The starting design was a 92-residue minibinder that rested a helix and the edge of a β-sheet against its target, the small ribosomal subunit protein eS24 from Methanothermobacter.

Target: MEIKITDEKENPLLSRTEIKFECLYHGEPTPKILEVKKKLVAMLNSDKDLLVVDALKPYFGEGKAKGYAKLYQDKKALEEIEQKHVIEKNLEEKMETEGEE

Starting design: GHLFRFFQRFRAPKRNLRRVVTGFIRIAKFIEEELEKYGTVKREIEAEDNTLVATFWDVDDPDNPELLGRMIMDIYDDSEDTYLFDLYINVN

Modelled complex:
């Protein structure tokens, strides 16, 4: 899987950088959000806790997808602005459980 | 009937901009929660230059999203230390 960043736009009102990209995966299944996120974090030299992948929209029959990601300036901004389901899609596979109820 | 139709103009110190933006987002989350009583809702929050936009979509059919409405906040210079805010809400 290969990622090509097509646009980066600063958004100071929302304390984030907005990133448009294409994901290329010829002959393979559409990549999962977390696979894309890991590569984006590495490419951007960013903090995994501040980046969310919002959408990945495949082009039918082309082995590529259009993507949108957001890199926040701090965790408070991310938690205040993002939708819960977007945050949940971007959580790593396994989380520590504190065991409280 | 319309769930939310509202206009308000207000002023705040420029140093309070983040607090005002947080308020905008909290209102957008409230609207999303109310709309979710009637279906699957996607909320998008975007900003260009001096305008914040929250857009609400019905995505029960993900191939055919239906626009439910928008909340828009325009931000203007008012004085050396003050912004002027126009808040518009039009959501069904």
């Amino acid at each position: 899987m290969e990622i090509k960043i097509t646009d980066e736009k600063e958004n100071p009102l929302l304390s984030r950088t907005e990133i448009k990209f294409e994901c290329l995966y010829h002959g393979e299944p559409t990549p999962k959000i977390l696979e894309v996120k890991k590569k984006l974090v590495a490419m951007l030299n960013s903090d995994k806790d501040l980046l969310v992948v919002d959408a990945l929209k495949p082009y039918f029959g082309e082995g590529k997808a259009k993507g949108y990601a957001k890199l926040y300036q701090d965790k408070k901004a991310l938690e205040e602005i993002e939708q819960k389901h977007v945050i949940e899609k971007n959580l790593e596979e396994k989380m520590e459980t504190e065991g409280e109820e | 009937g319309h769930l939310f139709r509202f206009f308000q103009r207000f002023r705040a110190p420029k140093r309070n901009l983040r607090r005002v933006v947080t308020g905008f987002i909290r209102i957008a989350k409230f609207i999303e929660e109310e709309l979710e009583k009637y279906g699957t809702v996607k909320r998008e929050i975007e900003a260009e230059d001096n305008t914040l936009v929250a857009t609400f979509w019905d995505v029960d059919d993900p191939d055919n999203p239906e626009l439910l409405g928008r909340m828009i906040m325009d931000i203007y210079d008012d004085s050396e230390d003050t912004y002027l805010f126009d808040l518009y809400i039009n959501v069904n």

Every structure and effect on binding described here was computed, and none was measured.

The binder's Leu17, Ala47, Leu52 and Ile75 gathered around Leu13 in a target loop, while Ile45, Ala47 and Leu52 met the neighboring Leu14. Along the binder's second strand, Ile45 and Ala47 made backbone hydrogen bonds to the target's Arg16 and Asn11, and Glu48 paired with its Lys9. The binder's Thr22, Ile25, Lys29 and Arg43 engaged a second target patch, running from Glu80 to Gln83.

The first mutant, D78L, came out ahead in the prediction and became the working design. Neither side chain at this fourth-strand position touched the target steadily. The binder's Val41 gained a backbone hydrogen bond to the target's Gln83, so the benefit may have been indirect.

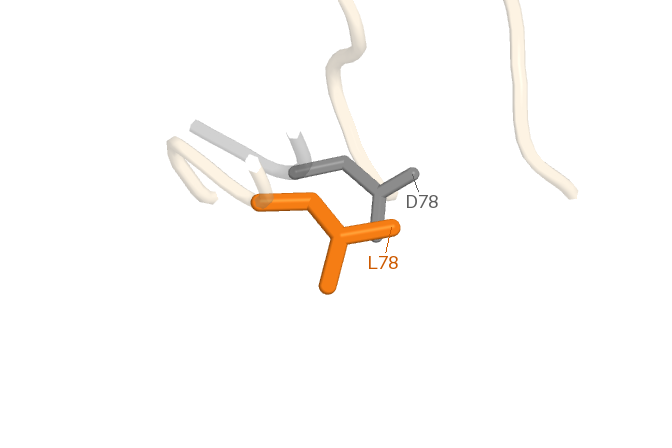
D78L, with the old side chain gray and the new one orange; target residues, blue in close-ups, are too distant to appear here. Here and below, any dashes link polar atoms that lie close in one sampled model; the text counts only contacts that most of the models share.

K29Y underperformed badly in silico. On the binder's helix, Lys29 had hydrogen-bonded to the backbone of the target's Glu79 and Glu80, whereas tyrosine left no reliably placed complex. A stiff ring may fit poorly where a flexible, positive chain had reached backbone oxygens.

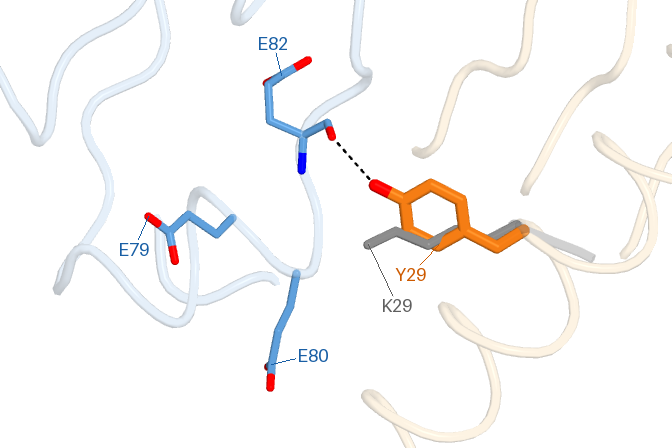
K29Y beside the target's Glu79, Glu80 and Glu82.

With L17M/R43K/A47G, predicted affinity fell sharply. The original residues had touched both target patches: Leu17 at Leu13, Ala47 at Asn11 and both leucines, and Arg43 at Ile81 and Gln83. The model could no longer position the binder with confidence, and no single edit could be blamed.

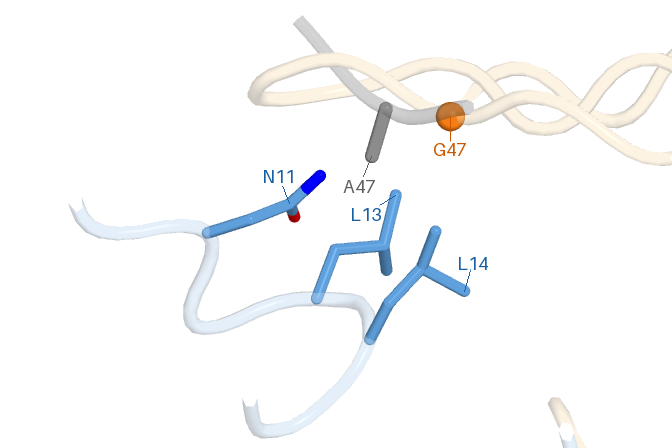
A47G with the target's Asn11, Leu13 and Leu14.

The predicted effect of K29M/K42R/I45L was negative. Methionine could not supply the lysine's hydrogen bonds, and Leu45 leaned on the target's Ile81 in place of the isoleucine's contacts with Leu14 and Arg16. Arg42 reached the target's His85, but the binder's Glu32 and Val41 lost hold of Gln83.

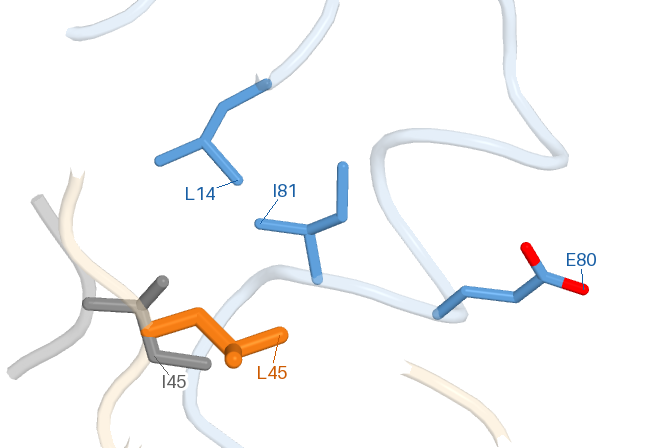
I45L among the target's Leu14, Glu80 and Ile81.

V41A/L52F came out far behind in the prediction. Val41 had bonded through its backbone to the target's Gln83, and Leu52, on the third strand, had nestled against Leu13 and Leu14. No dependable binding arrangement remained, perhaps because alanine favors strands less or because the ring crowded the leucines.

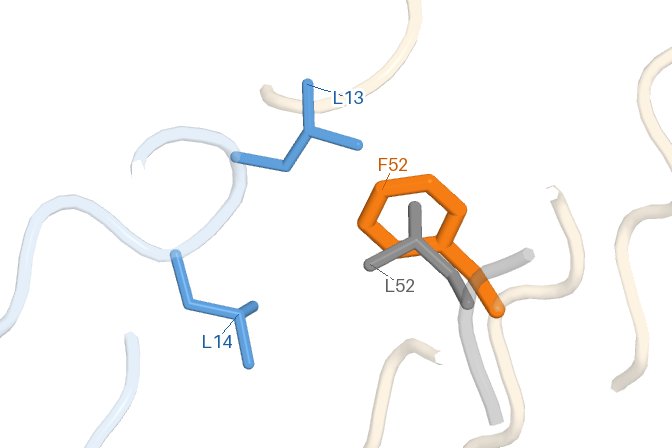
L52F next to the target's Leu13 and Leu14.

Predicted affinity increased with R5S/K29R/I75Y, and all three edits were carried forward. Arg29 preserved the hydrogen bonds to the target's Glu79 and Glu80 backbone, Tyr75 took over contact with Leu13, and position 5 stayed off the interface. The binder's Leu52 slipped off the target's Leu14, and the contacts did not explain the gain.

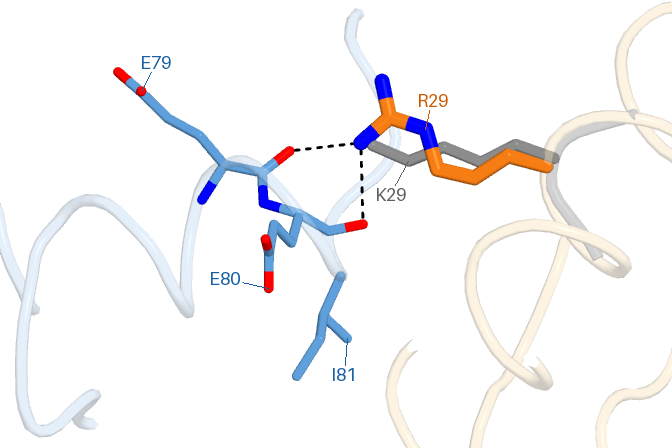
K29R near the target's Glu79, Glu80 and Ile81.

Q8K/T22L/N50L left the prediction essentially unchanged and was not kept. None of the replaced residues had a lasting target contact in the working design, and of the new ones only Leu22 grazed the target, at Glu80.

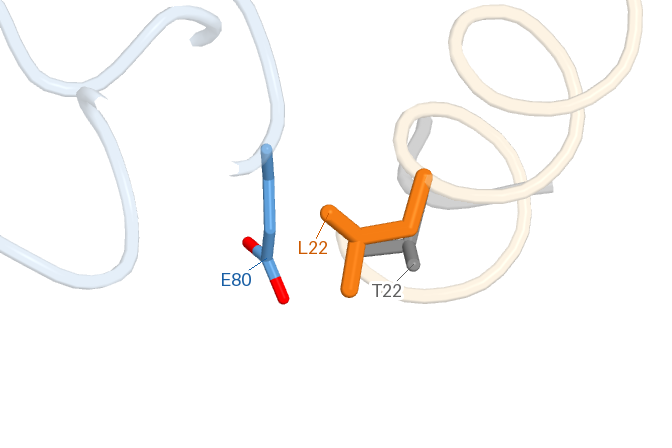
T22L beside the target's Glu80.

Y75F performed about level with the working design in silico, so tyrosine stayed. Both rings lay against the target's Leu13, suggesting that the hydroxyl contributed little.

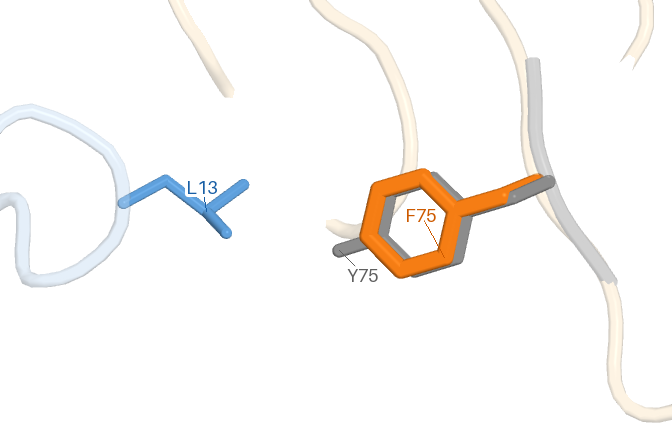
Y75F with the target's Leu13.

For R29K/K42D/R43Y, the predicted effect was strongly negative. Lys29 maintained the arginine's bonds, but Tyr43 lost the hydrogen bond to the target's Ile81 backbone and retained only its main-chain link to Gln83. Asp42 touched Gln83 too, while the binder's Glu44 came close to the target's Asp54. Removing positive charge near this acidic surface plausibly hurt.

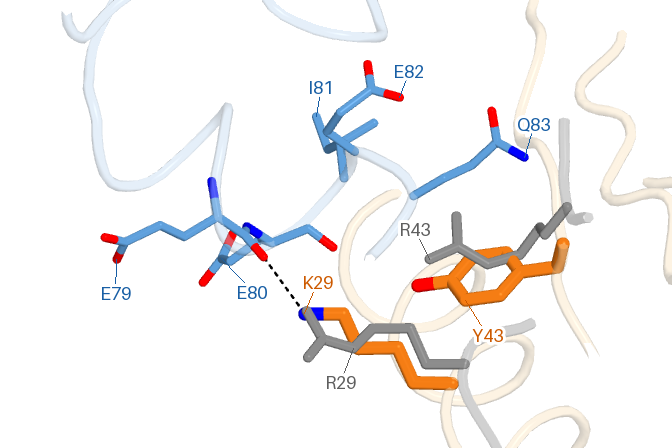
R43Y and R29K along the target's Glu79 to Gln83.

R29I/E48Y also underperformed by a wide margin in silico. Isoleucine, with no side-chain donor, gave up the hydrogen bonds to the target's Glu79 and Glu80, and tyrosine abandoned the salt bridge to Lys9. Either loss could have mattered.

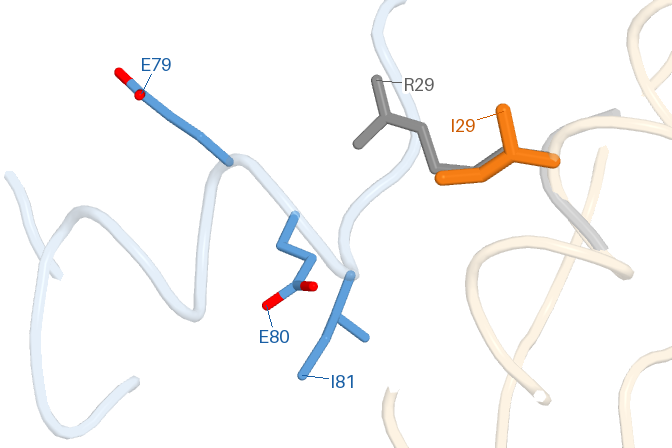
R29I by the target's Glu79, Glu80 and Ile81.

R43N/E48Q brought a large decrease in predicted affinity. The short Asn43 lost the arginine's bonds and merely brushed the target's Gln83, while the neutral Gln48 hardly met Lys9. The binder's Glu32 and Val41 also released Gln83, though Arg29 gained a bond to the target's Glu82 backbone. Polarity seemed a poor substitute for reach and charge.

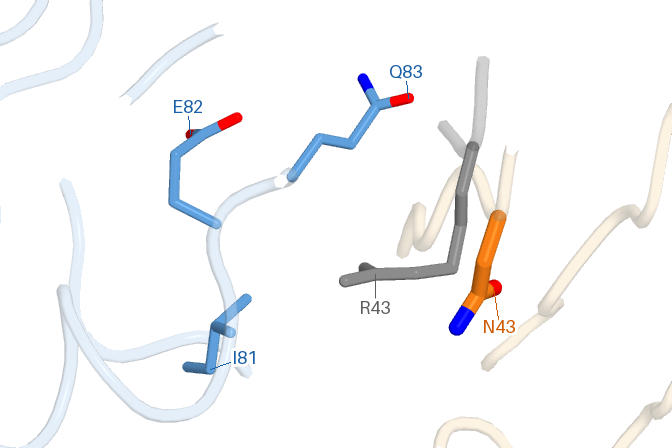
R43N facing the target's Ile81, Glu82 and Gln83.

E32S/E44D outperformed the working design in silico and replaced it. Ser32 dropped the glutamate's hydrogen bond to the target's Gln83, and Asp44 sat near the like-charged Asp54, neither an obvious advantage. Around them, however, the binder's Glu36 took up Gln83, Arg26 formed a salt bridge with Glu80, and Arg43 added a bond to the Glu82 backbone, while Arg29 let go of Glu79 and Glu80. This rearrangement may explain the gain.

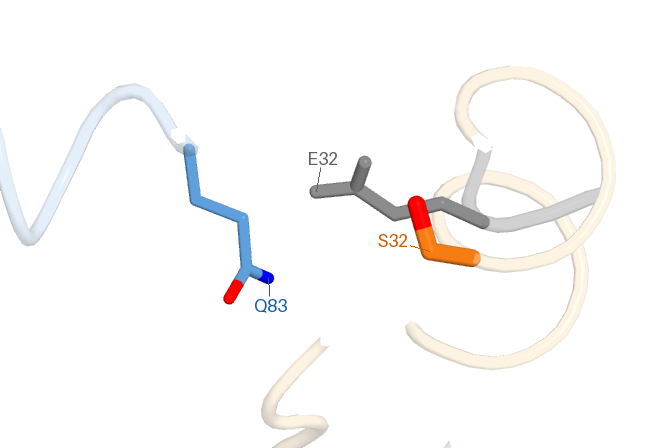
E32S near the target's Gln83.

The prediction put K42L/R43Y/A47H far behind. Leu42 forfeited the salt bridge that Lys42 now made with the target's Asp54, and Tyr43 lost the bonds to the Ile81 and Glu82 backbone. His47 kept the alanine's contacts, but the binder's Leu52 and Tyr75 came away from the target's Leu13, possibly displaced by its bulk.

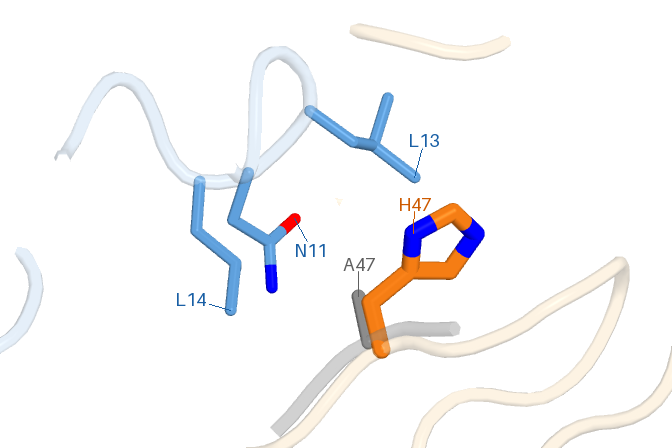
A47H with the target's Asn11, Leu13 and Leu14.

R43Q alone decreased predicted affinity. Glutamine held on to the target's Ile81 and Gln83 but missed the Glu82 backbone. The binder's Arg26 also lost its salt bridge to Glu80, as Arg29 regained its earlier bonds. Arginine's long, charged side chain, with its several donors, appeared better suited to this run of backbone oxygens.

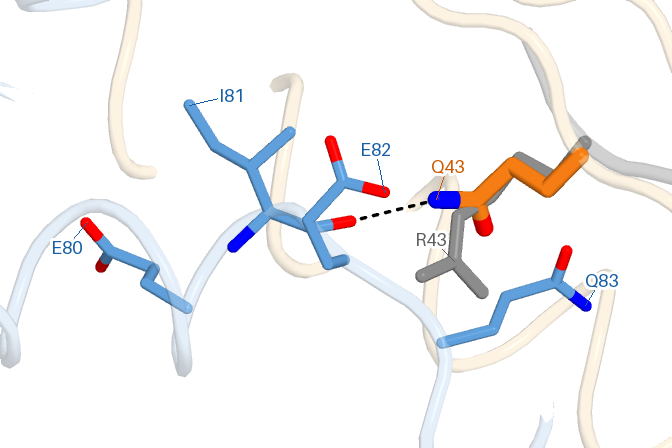
R43Q alongside the target's Glu80 to Gln83.

E36D/K42Y had a negative predicted effect. Aspartate, one carbon shorter than glutamate, no longer reached the target's Gln83. Tyr42 still hydrogen-bonded to the target's Asp54, but without lysine's complementary charge.

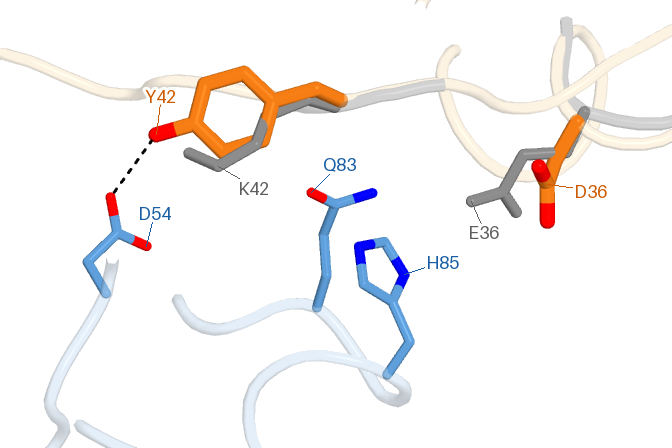
K42Y and E36D with the target's Asp54, Gln83 and His85.

With E33K/Y75I/S79D, predicted affinity dropped steeply. Binder positions 33 and 79 stayed clear of the target, while Ile75 lost the tyrosine's contact with Leu13. The binder's Val21 and Leu52 also left that leucine, and Arg26 parted from Glu80. Isoleucine had reached Leu13 in the starting design, so its effect probably depended on the surrounding edits.

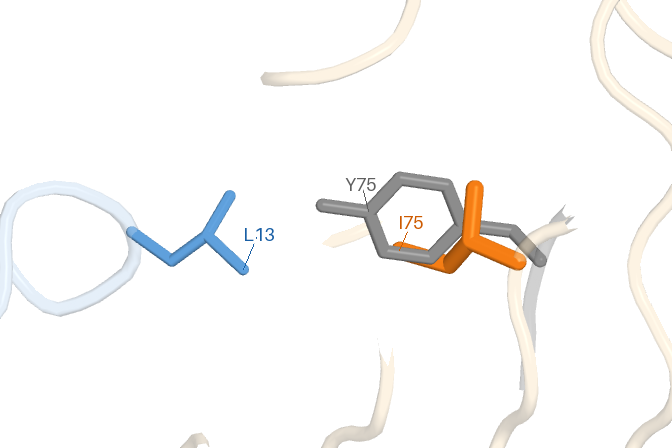
Y75I beside the target's Leu13.

L52Y came out behind in the prediction. The tyrosine touched the target's Leu14 as well as Leu13, but the binder's Arg18 lost its hydrogen bonds to the Pro12 and Leu13 backbone, and Val21 lost contact with Leu13. The ring may have pushed the target loop away from the helix, which would also fit the earlier phenylalanine mutant.

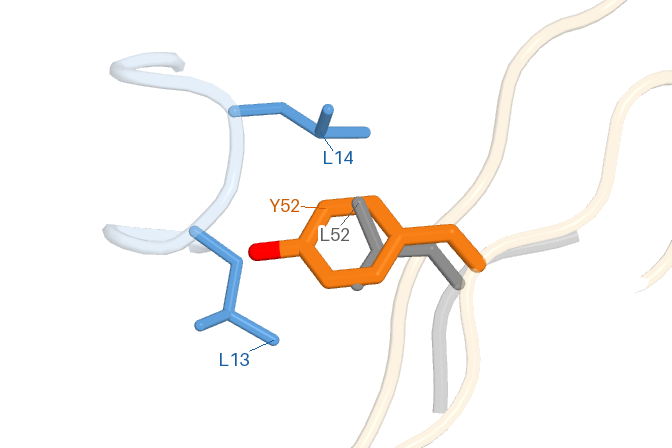
L52Y against the target's Leu13 and Leu14.

R29N/E46A underperformed in silico. Asn29 bonded to the backbone of the target's Glu80, which the arginine had only skimmed, but Ala46 surrendered a salt bridge with the target's Arg16. The binder's Arg26 lost Glu80, and Arg43 lost Glu82. These losses apparently outweighed any relief from removing an acid near the target's Glu18.

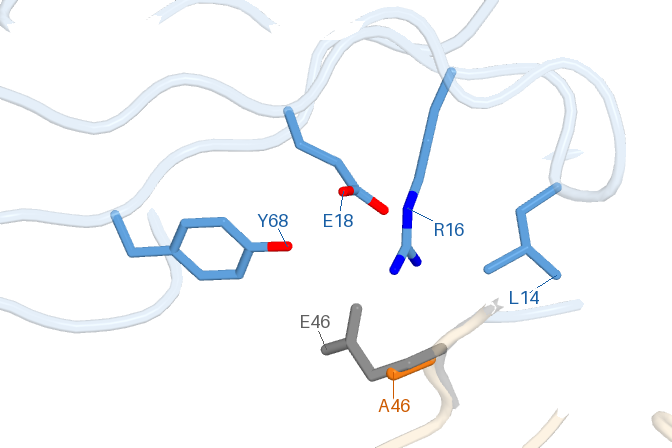
E46A among the target's Leu14, Arg16, Glu18 and Tyr68.

The best design overall therefore carried R5S/K29R/E32S/E44D/I75Y/D78L. It came out far ahead of the start in the prediction, with a confidently modelled interface.

Final design: GHLFSFFQRFRAPKRNLRRVVTGFIRIARFISEELEKYGTVKRDIEAEDNTLVATFWDVDDPDNPELLGRMIMDYYDLSEDTYLFDLYINVN

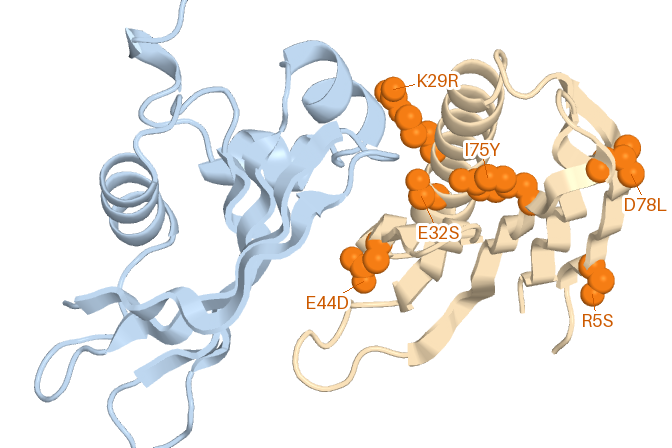
The final complex, with the target pale blue, the binder pale orange and side chains that differ from the start shown as orange spheres.

For this target, the predictions favor a snug hydrophobic cradle around its Leu13 and Leu14, built from the binder's Leu17, Val21, Ile45, Ala47 and Leu52, with tyrosine or phenylalanine at 75. Ile25 and Ile45 cover the target's Ile81. They also favor a binder strand that offers backbone hydrogen bonds at 41, 43, 45 and 47 and matching charges between them: Lys42 for the target's Asp54, Glu46 for Arg16 and Glu48 for Lys9. Opposite the target's Glu79 to Gln83, the preferred binder residues are arginine at 43 and 26, arginine or lysine at 29, and glutamate at 36.

The predictions argue against aromatic rings at binder positions 29 and 52 and against replacing Arg43. Mutants that removed the strand's salt bridges or altered Ala47 also fared worse, although these edits were only tested alongside others.